A binder for this site has to cover a patch of aromatic and other greasy side chains while accommodating the charged ones around it, which are costly to strip of water unless they find a partner. The target is a C-type lectin domain-containing protein from Aspergillus, and the sequence shown may be just one domain of it. All structures and binding effects here come from computation, with none measured by experiment.

The target sequence: MLFAIASLLTTALAAQGALAASTTSTLGTQHCHSADQYGKYKDVKARVQQFGASMACYKKGGIISSGDSPISWYVTGANDKPGYNYGISWIDGCEGEPQNSSTPVDGATCEDLLIGNWKNCNNNGAGGWIDAGCVRYTFYPSV

The starting design, a 64-residue minibinder: MRRLSAEEAEALLASTNLGPPIELLDADGNRFPFYEVADANGRSYFLFRDEEQDRPIAFERDAA

Structure prediction before any mutation:
Amino acid sequence: MLFAIASLLTTALAAQGALAASTTSTLGTQHCHSADQYGKYKDVKARVQQFGASMACYKKGGIISSGDSPISWYVTGANDKPGYNYGISWIDGCEGEPQNSSTPVDGATCEDLLIGNWKNCNNNGAGGWIDAGCVRYTFYPSV
Amino acid sequence: MRRLSAEEAEALLASTNLGPPIELLDADGNRFPFYEVADANGRSYFLFRDEEQDRPIAFERDAA
């Protein structure tokens, strides 16, 4: 009688340990690209950058793992420059469980991170990147 | 920024007058027209029609 009850409790504890291993990622520090690393286009339009971020996350978001190909998304205005470049990639050599790139951390979405890469990094016109766990989110303008 | 459900996006489309779109192109030259819209409470959205599904997709923008 007592062993059967103890066995069930032991199994439940093991299951709890496994569930605890799938918590949210840790958000890294904002990094800004050097102005010399990418184009010199300071005339990025915030609404276009924000819509492009939403589309990148909508079309390309989801579960990402070590070994997955980098995701890139590009848009430009019909006759306008610059190009708007978005990236979502697994950091090379990073060890970790698969992550949901659409919801990288509590309180911030894929869109928020991609938008922040311009909003926080527009003084040099190059955009930036930020990491959440093993996933890197990037934005830069180009020709 | 929050993506609206399909039902929310349909309701938004039905309740707003769309102006001219902002036209974007991808690397292959495919067109991605989108609209900026506001609801009666002054909340702002991006609206886009997904050509693959012929359905509205919408995102609620954060306050400025």
């Amino acid at each position: 009688m007592l062993f059967a009850i103890a066995s069930l409790l032991t199994t439940a504890l093991a299951a709890q340990g496994a569930l605890a291993a799938s918590t949210t990622s840790t958000l890294g520090t904002q990094h800004c690209h050097s102005a010399d690393q990418y184009g010199k286009y300071k005339d990025v339009k915030a609404r276009v950058q924000q819509f492009g971020a939403s589309m990148a996350c909508y079309k390309k978001g989801g579960i990402i793992s070590s070994g997955d190909s980098p995701i890139s998304w590009y848009v430009t205005g019909a006759n306008d420059k610059p190009g708007y470049n978005y990236g979502i990639s697994w950091i090379d050599g990073c060890e970790g469980e698969p992550q949901n790139s659409s919801t990288p951390v509590d309180g911030a979405t894929c869109e928020d991170l991609l938008i922040g890469n311009w909003k926080n990094c527009n003084n040099n016109g190059a955009g930036g990147w930020i990491d959440a766990g093993c996933v890197r989110y990037t934005f830069y303008p180009s020709v | 920024m929050r993506r609206l459900s399909a039902e929310e996006a349909e309701a938004l489309l039905a309740s707003t007058n769309l102006g001219p779109p902002i036209e974007l192109l991808d690397a292959d030259g495919n067109r991605f027209p989108f609209y900026e819209v506001a609801d009666a409470n002054g909340r702002s959205y991006f609206l886009f029609r997904d050509e693959e599904q012929d359905r509205p997709i919408a995102f609620e923008r954060d306050a400025a």

The binder's strands lie across the target's helical residues Arg47, Phe51, Met55 and Tyr58, and binder Leu25 forms a backbone hydrogen bond with Thr76 on a target strand. Each mutant is made from the best design so far and compared with it. Swaps are always in the binder, and so is any residue not marked as the target's.

The first mutant, Ala64Leu, has lower predicted affinity. Neither side chain at this loop position, the end of the chain, keeps steady contact with the target. Ala27 settles against target Tyr74, but the contacts do not explain the decline, and the starting design stays.

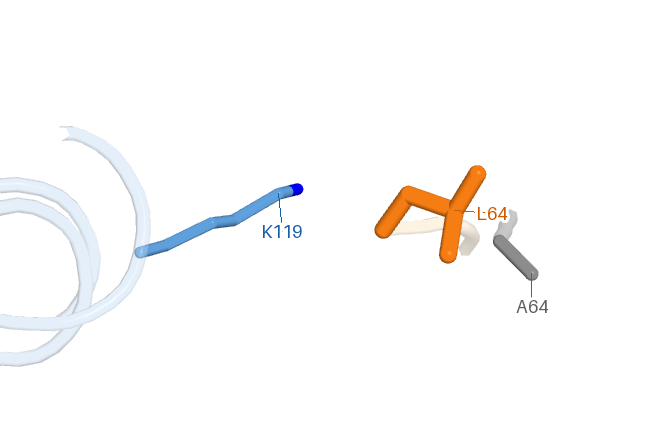
Ala64Leu near target Lys119, with the old side chain in gray, the new one in orange and target residues in blue. The close-ups each come from a single predicted structure, whose polar contacts are dashed; only those that persist from model to model count as bonds in the text.

With Ile22Asp + Ala27Arg, the modelled interface improves. In the first strand, Ile22 merely rests against target Arg47, whereas Asp22 answers its charge with a salt bridge. In a loop, Ala27 only grazes target Tyr74, while the longer Arg27 lies against it. Either swap could be responsible, and both enter the best design so far.

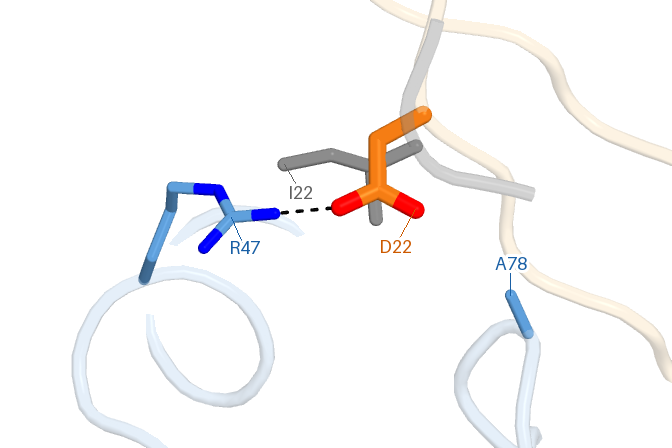
Ile22Asp with target Arg47 and Ala78.

Phe48Leu + Arg61Met makes the modelled interface deteriorate sharply, leaving no reliable binding arrangement. Phe48, in the third strand, covers target Phe51, Met55 and Tyr58, and loop residue Arg61 hydrogen-bonds to target Gln50. Leucine changes the shape of the packing and methionine cannot supply that bond, but their effects cannot be separated here.

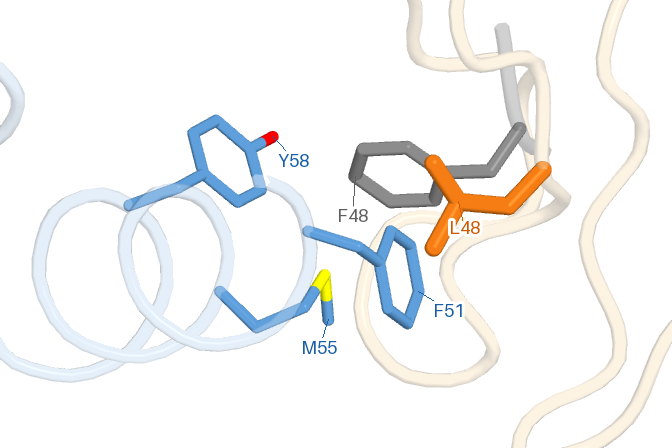
Phe48Leu with target Phe51, Met55 and Tyr58.

Predicted affinity is far lower for Glu36Tyr + Gln53Met, which has no convincing placement on the target. Glu36, in the second strand, lies against target Arg47, while loop residue Gln53 just brushes target Tyr58. Replacing an acid beside that arginine with a bulky neutral ring is a plausible cause.

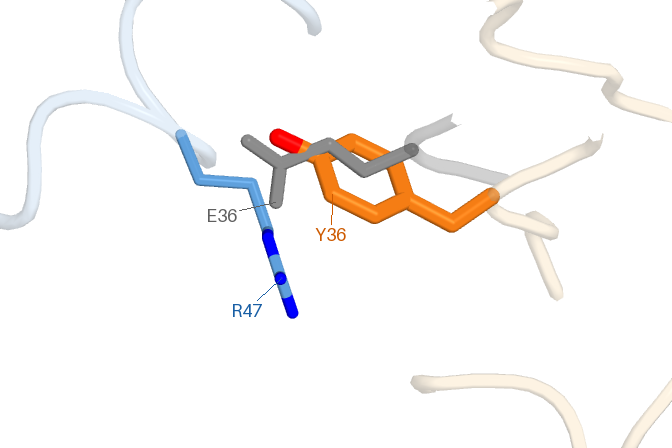
Glu36Tyr with target Arg47.

In the Glu23His + Leu24Asn mutant, the modelled interface deteriorates badly and the binder's position becomes uncertain. Both residues belong to the first strand, where Glu23 touches target Ala78 and Leu24 nestles against target Phe51 and Val75. Asparagine brings an amide to a greasy surface with little to hydrogen-bond to, which may be the larger cost.

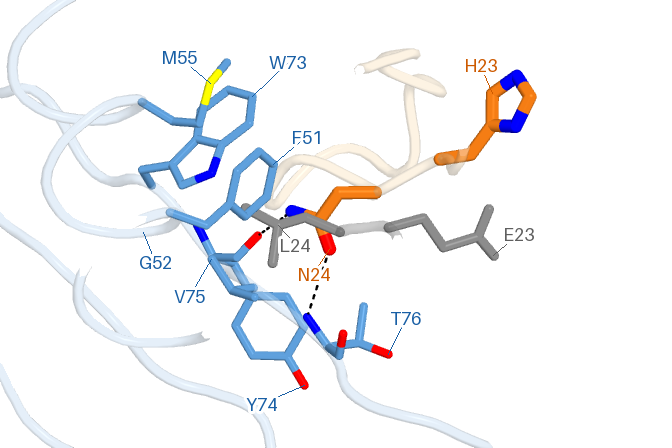
Glu23His + Leu24Asn with target residues including Phe51, Val75 and Thr76.

Arg55Asn + Ile57Glu gives much lower predicted affinity and no dependable docking. These fourth-strand residues meet target Tyr58, Arg55 glancingly and Ile57 through hydrophobic packing. A carboxylate is probably a poor substitute against the ring, though the swap at position 55 may contribute.

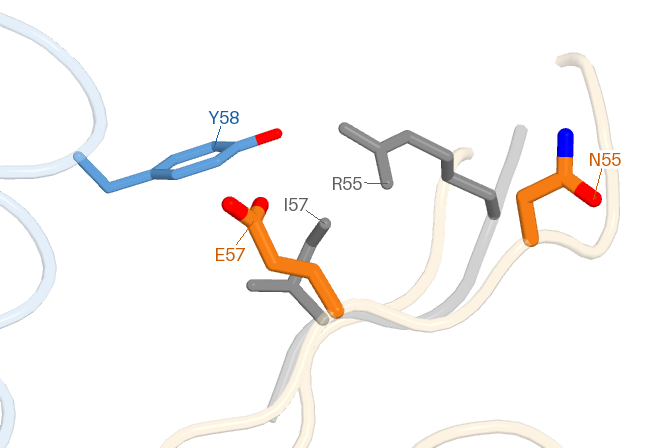
Arg55Asn + Ile57Glu laid onto the earlier design's pose, with target Tyr58.

For Phe48Leu + Phe59Leu, the modelled interface deteriorates severely, with no trustworthy arrangement. Besides Phe48, this removes the fourth-strand ring that covers target Ser54 and Tyr58. Leucine is still hydrophobic, but two smaller side chains may leave too much of the helix uncovered.

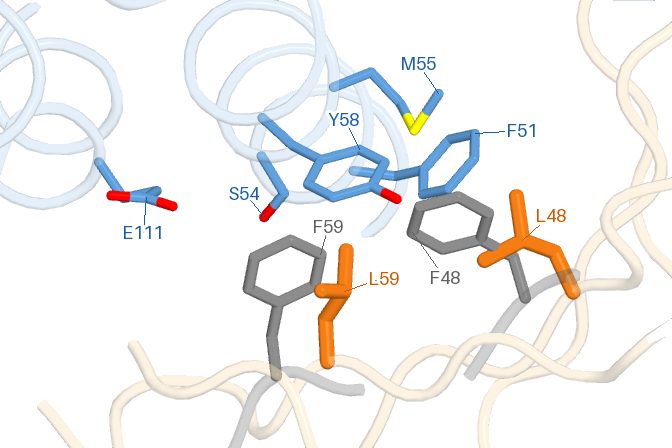
Phe48Leu + Phe59Leu with target residues including Phe51, Ser54, Met55 and Tyr58.

Phe46Lys + Asp50Leu leaves predicted affinity far lower and the binding geometry unresolved. In the third strand, Phe46 spans target Arg47, Gln50 and Phe51, while Asp50 touches and hydrogen-bonds to target Tyr58. Lysine would put a positive charge near the target's arginine, and leucine cannot make the hydrogen bond, so both are suspects.

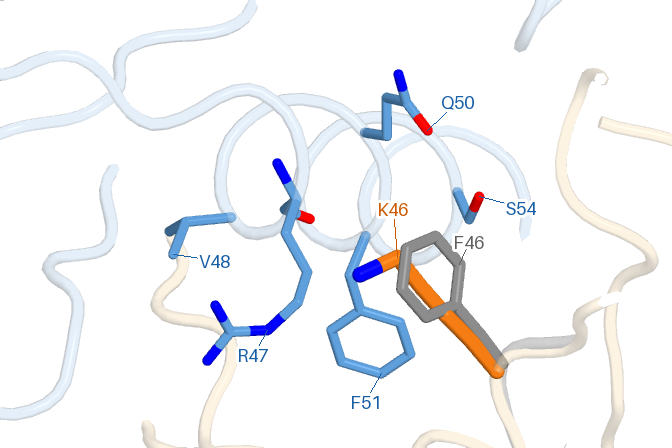
Phe46Lys laid onto the earlier design's pose, with target residues including Arg47, Gln50 and Phe51.

Phe48Thr gives higher predicted affinity and becomes the best design so far. Threonine keeps the contact with target Phe51 and gives up target Met55 and Tyr58, while binder Ile57 and Phe59 now reach that methionine. A small, beta-branched residue suits a strand and may let its neighbours settle closer. Position 48 therefore does not need a ring, so the trouble in the Phe48Leu mutants may lie with leucine's shape or with the accompanying swaps.

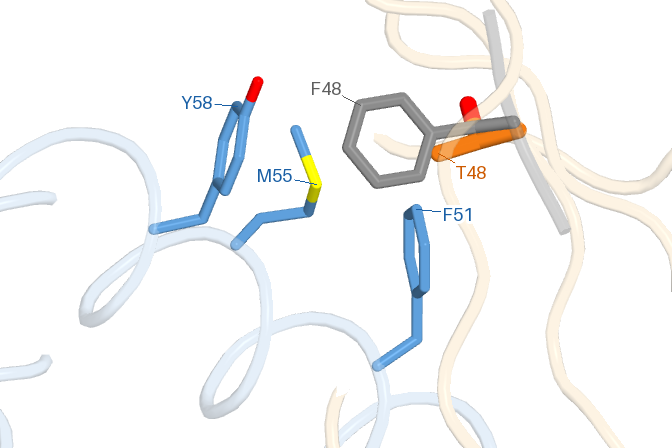
Phe48Thr with target Phe51, Met55 and Tyr58.

With Asp50Gly + Arg61Gly, the modelled interface deteriorates greatly and no placement is credible. The side chains that hydrogen-bond to target Tyr58 and Gln50, respectively, are both gone. Glycine also loosens the backbone, so the cost could come from the binder's fold as well as its contacts.

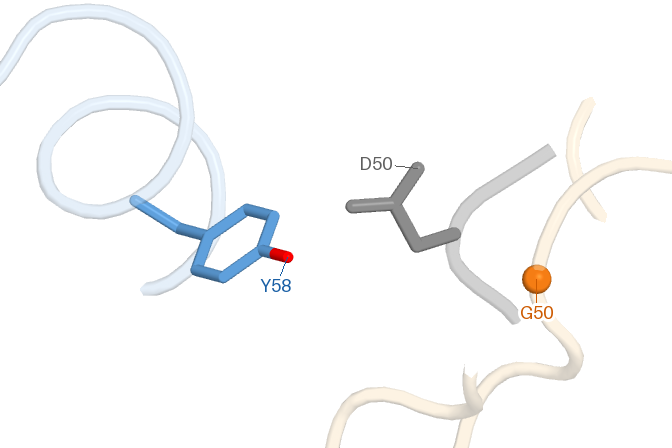
Asp50Gly laid onto the earlier design's pose, with target Tyr58.

Predicted affinity is much lower with Arg3Leu + Asp22Gly. In the N-terminal loop, Leu3 still lies on target Tyr58 but lacks Arg3's salt bridge to target Glu111. Gly22 loses the salt bridge to target Arg47, and Met1 leaves target Asp112 and Ile115. The pattern suggests that charge pairs help position the binder, although neither swap is tested alone.

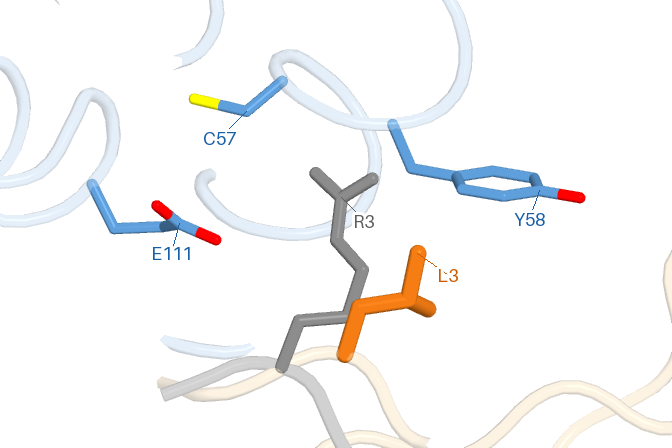
Arg3Leu with target Cys57, Tyr58 and Glu111.

The modelled interface improves with Met1Ser + Phe32Tyr. Ser1 trades methionine's contacts with target Asp112 and Ile115 for a hydrogen bond to target Glu111. Arg2 now engages that glutamate too and forms a salt bridge with target Asp112. In the second strand, Tyr32 keeps the old ring's contacts with target Lys59 and Trp73 and adds target Met55. The Arg3 salt bridge and Arg61 hydrogen bond disappear, so neither seems indispensable. The swaps share the credit and carry forward in the best design so far.

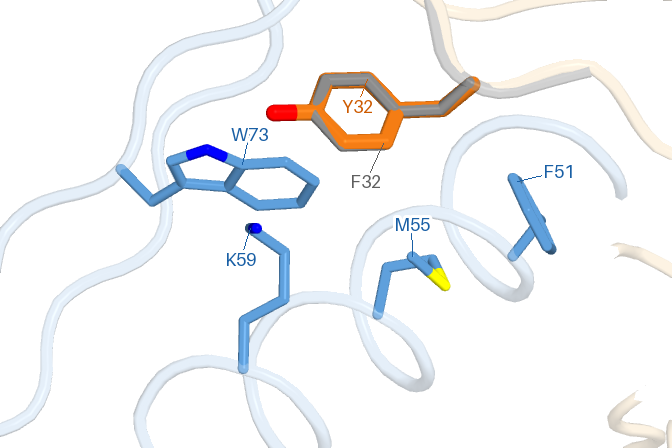
Phe32Tyr with target Phe51, Met55, Lys59 and Trp73.

Phe34Leu lowers predicted affinity. This second-strand position still touches target Phe51, but nearby contacts shift: Leu24 exchanges target Val75 for target Val48, and Asp50 stops packing against target Tyr58 while pairing with target Lys59. A flat phenyl ring probably fits target Phe51 better than a branched chain does.

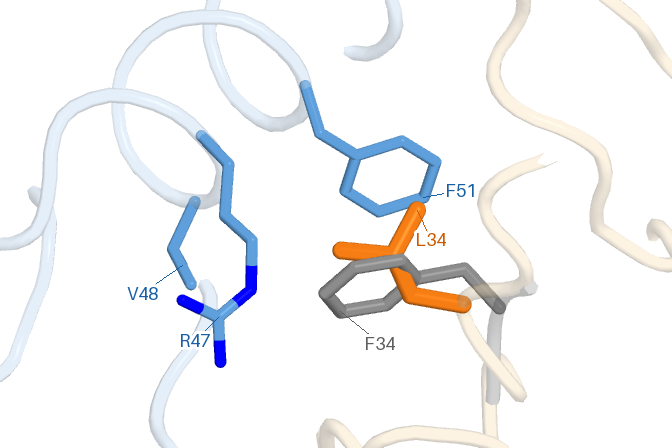
Phe34Leu with target Arg47, Val48 and Phe51, the old binder laid onto the new pose.

Under Glu23Met + Arg27Leu, the modelled interface deteriorates heavily, and the binder finds no well-defined position. Glu23 only skims target Thr76, Gly77 and Ala78, while Arg27 lies on target Tyr74. Leucine may lack the reach for that ring. However, both mutants that replace Glu23 fare badly, so its light contact does not make it safe to change.

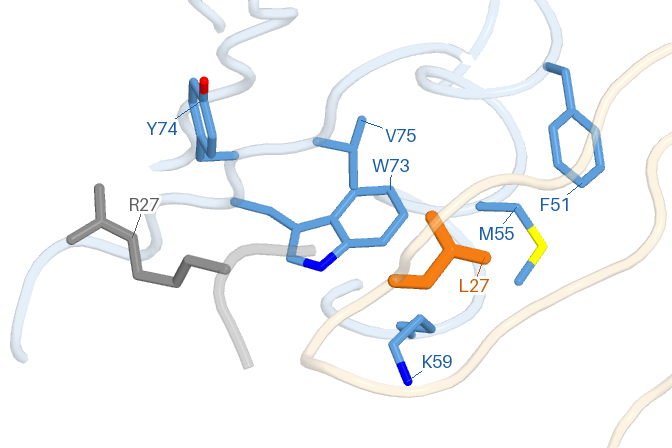
Arg27Leu laid onto the earlier design's pose, with target residues including Trp73, Tyr74 and Val75.

Asp62Ser has lower predicted affinity. Asp62, in the C-terminal loop, forms a salt bridge with target Lys119, and it also touches target Gln50 and hydrogen-bonds to it through the backbone. Serine loses these and only grazes target Asp112. Arg61 regains its bond to target Gln50, apparently too little to make up for the missing charge pair.

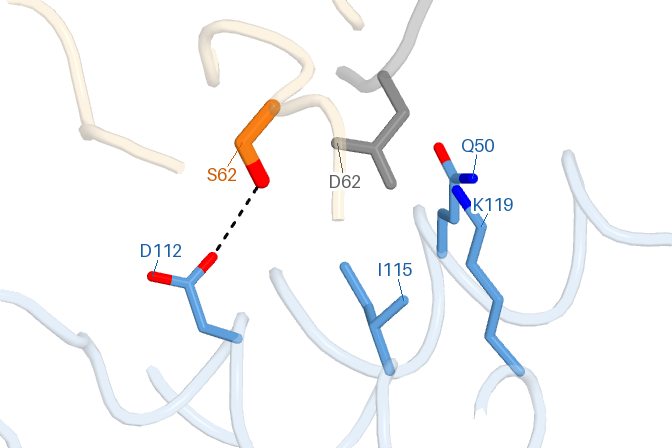
Asp62Ser with target Gln50, Asp112, Ile115 and Lys119.

Phe34His + Glu36Asp brings a large fall in predicted affinity. His34 touches target Phe51 and also target Arg47, but with a more polar ring. The shorter Asp36 keeps a salt bridge to that arginine without lying along it, and Arg2 loses its hold on target Glu111 and Ile115. Preserving a ring and a charge is not enough here, perhaps because polarity and reach matter too.

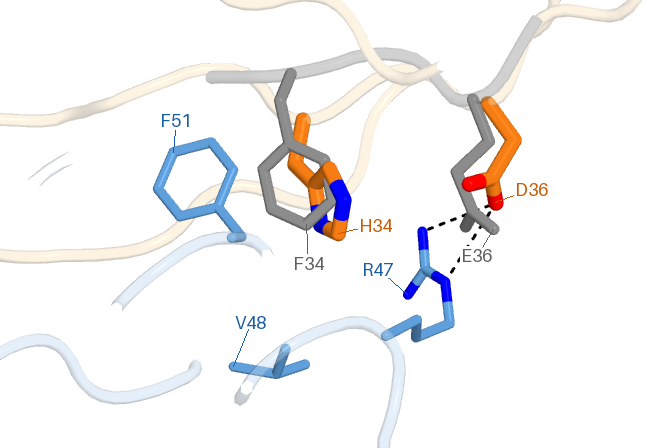
Phe34His + Glu36Asp with target Arg47, Val48 and Phe51.

The modelled interface deteriorates drastically with Leu24Asp + Phe46Arg, leaving no reliable fit. Leu24 and Phe46 both press on target Phe51, and each becomes charged. As with the earlier asparagine and lysine at these positions, the likely problem is polar groups facing a hydrophobic surface.

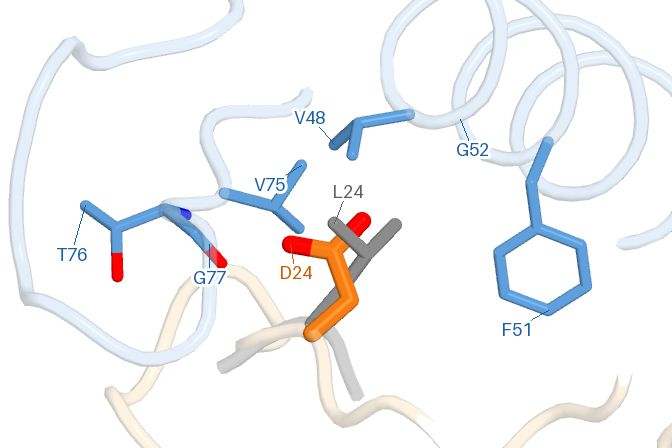
Leu24Asp laid onto the earlier design's pose, with target residues including Val48, Phe51 and Val75.

For Arg2Leu, predicted affinity is lower. Arg2 lies against target Glu111 and Ile115, makes a backbone hydrogen bond to the glutamate and pairs with target Asp112. Leu2 keeps no steady contact, and a new backbone bond from Ser1 to target Thr109 does not compensate. This acidic corner seems to favor a long, positive side chain.

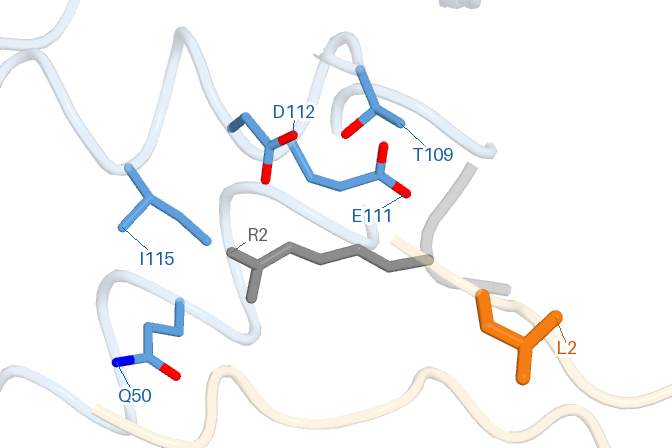
Arg2Leu with target residues including Thr109, Glu111, Asp112 and Ile115.

The best design overall carries Met1Ser + Ile22Asp + Ala27Arg + Phe32Tyr + Phe48Thr. Its interface is modelled with confidence, and its predicted affinity is far higher than that of the starting design.

Its sequence: SRRLSAEEAEALLASTNLGPPDELLDRDGNRYPFYEVADANGRSYFLTRDEEQDRPIAFERDAA

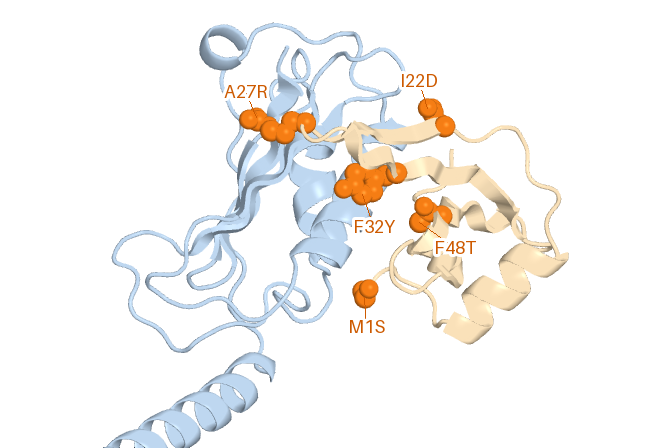
The final complex, with the target in pale blue, the binder in pale orange and side chains that differ from the start as orange spheres.

The predictions favor a hydrophobic centre around target Phe51, built from binder Leu24, Phe34, Phe46 and Phe59, with a small threonine at position 48. Around it, target Tyr58 is met by Ile57 and a hydrogen bond from Asp50, target Trp73 by Tyr32, and target Tyr74 by Arg27, while Leu25 keeps its backbone bond to target Thr76. At the rim they favor complementary charges: Asp22 and Glu36 for target Arg47, Asp62 for target Lys119, and Arg2, assisted by Ser1, for target Glu111 and Asp112.

Single swaps give the clearest evidence, supporting Thr48, Phe34, Asp62 and Arg2, while the other interface preferences rest on paired swaps or contacts alone. The predictions argue against putting polar or charged groups at positions 24, 46 and 57, replacing the ring at position 34 with leucine, or stripping the rim of its acids and Arg2.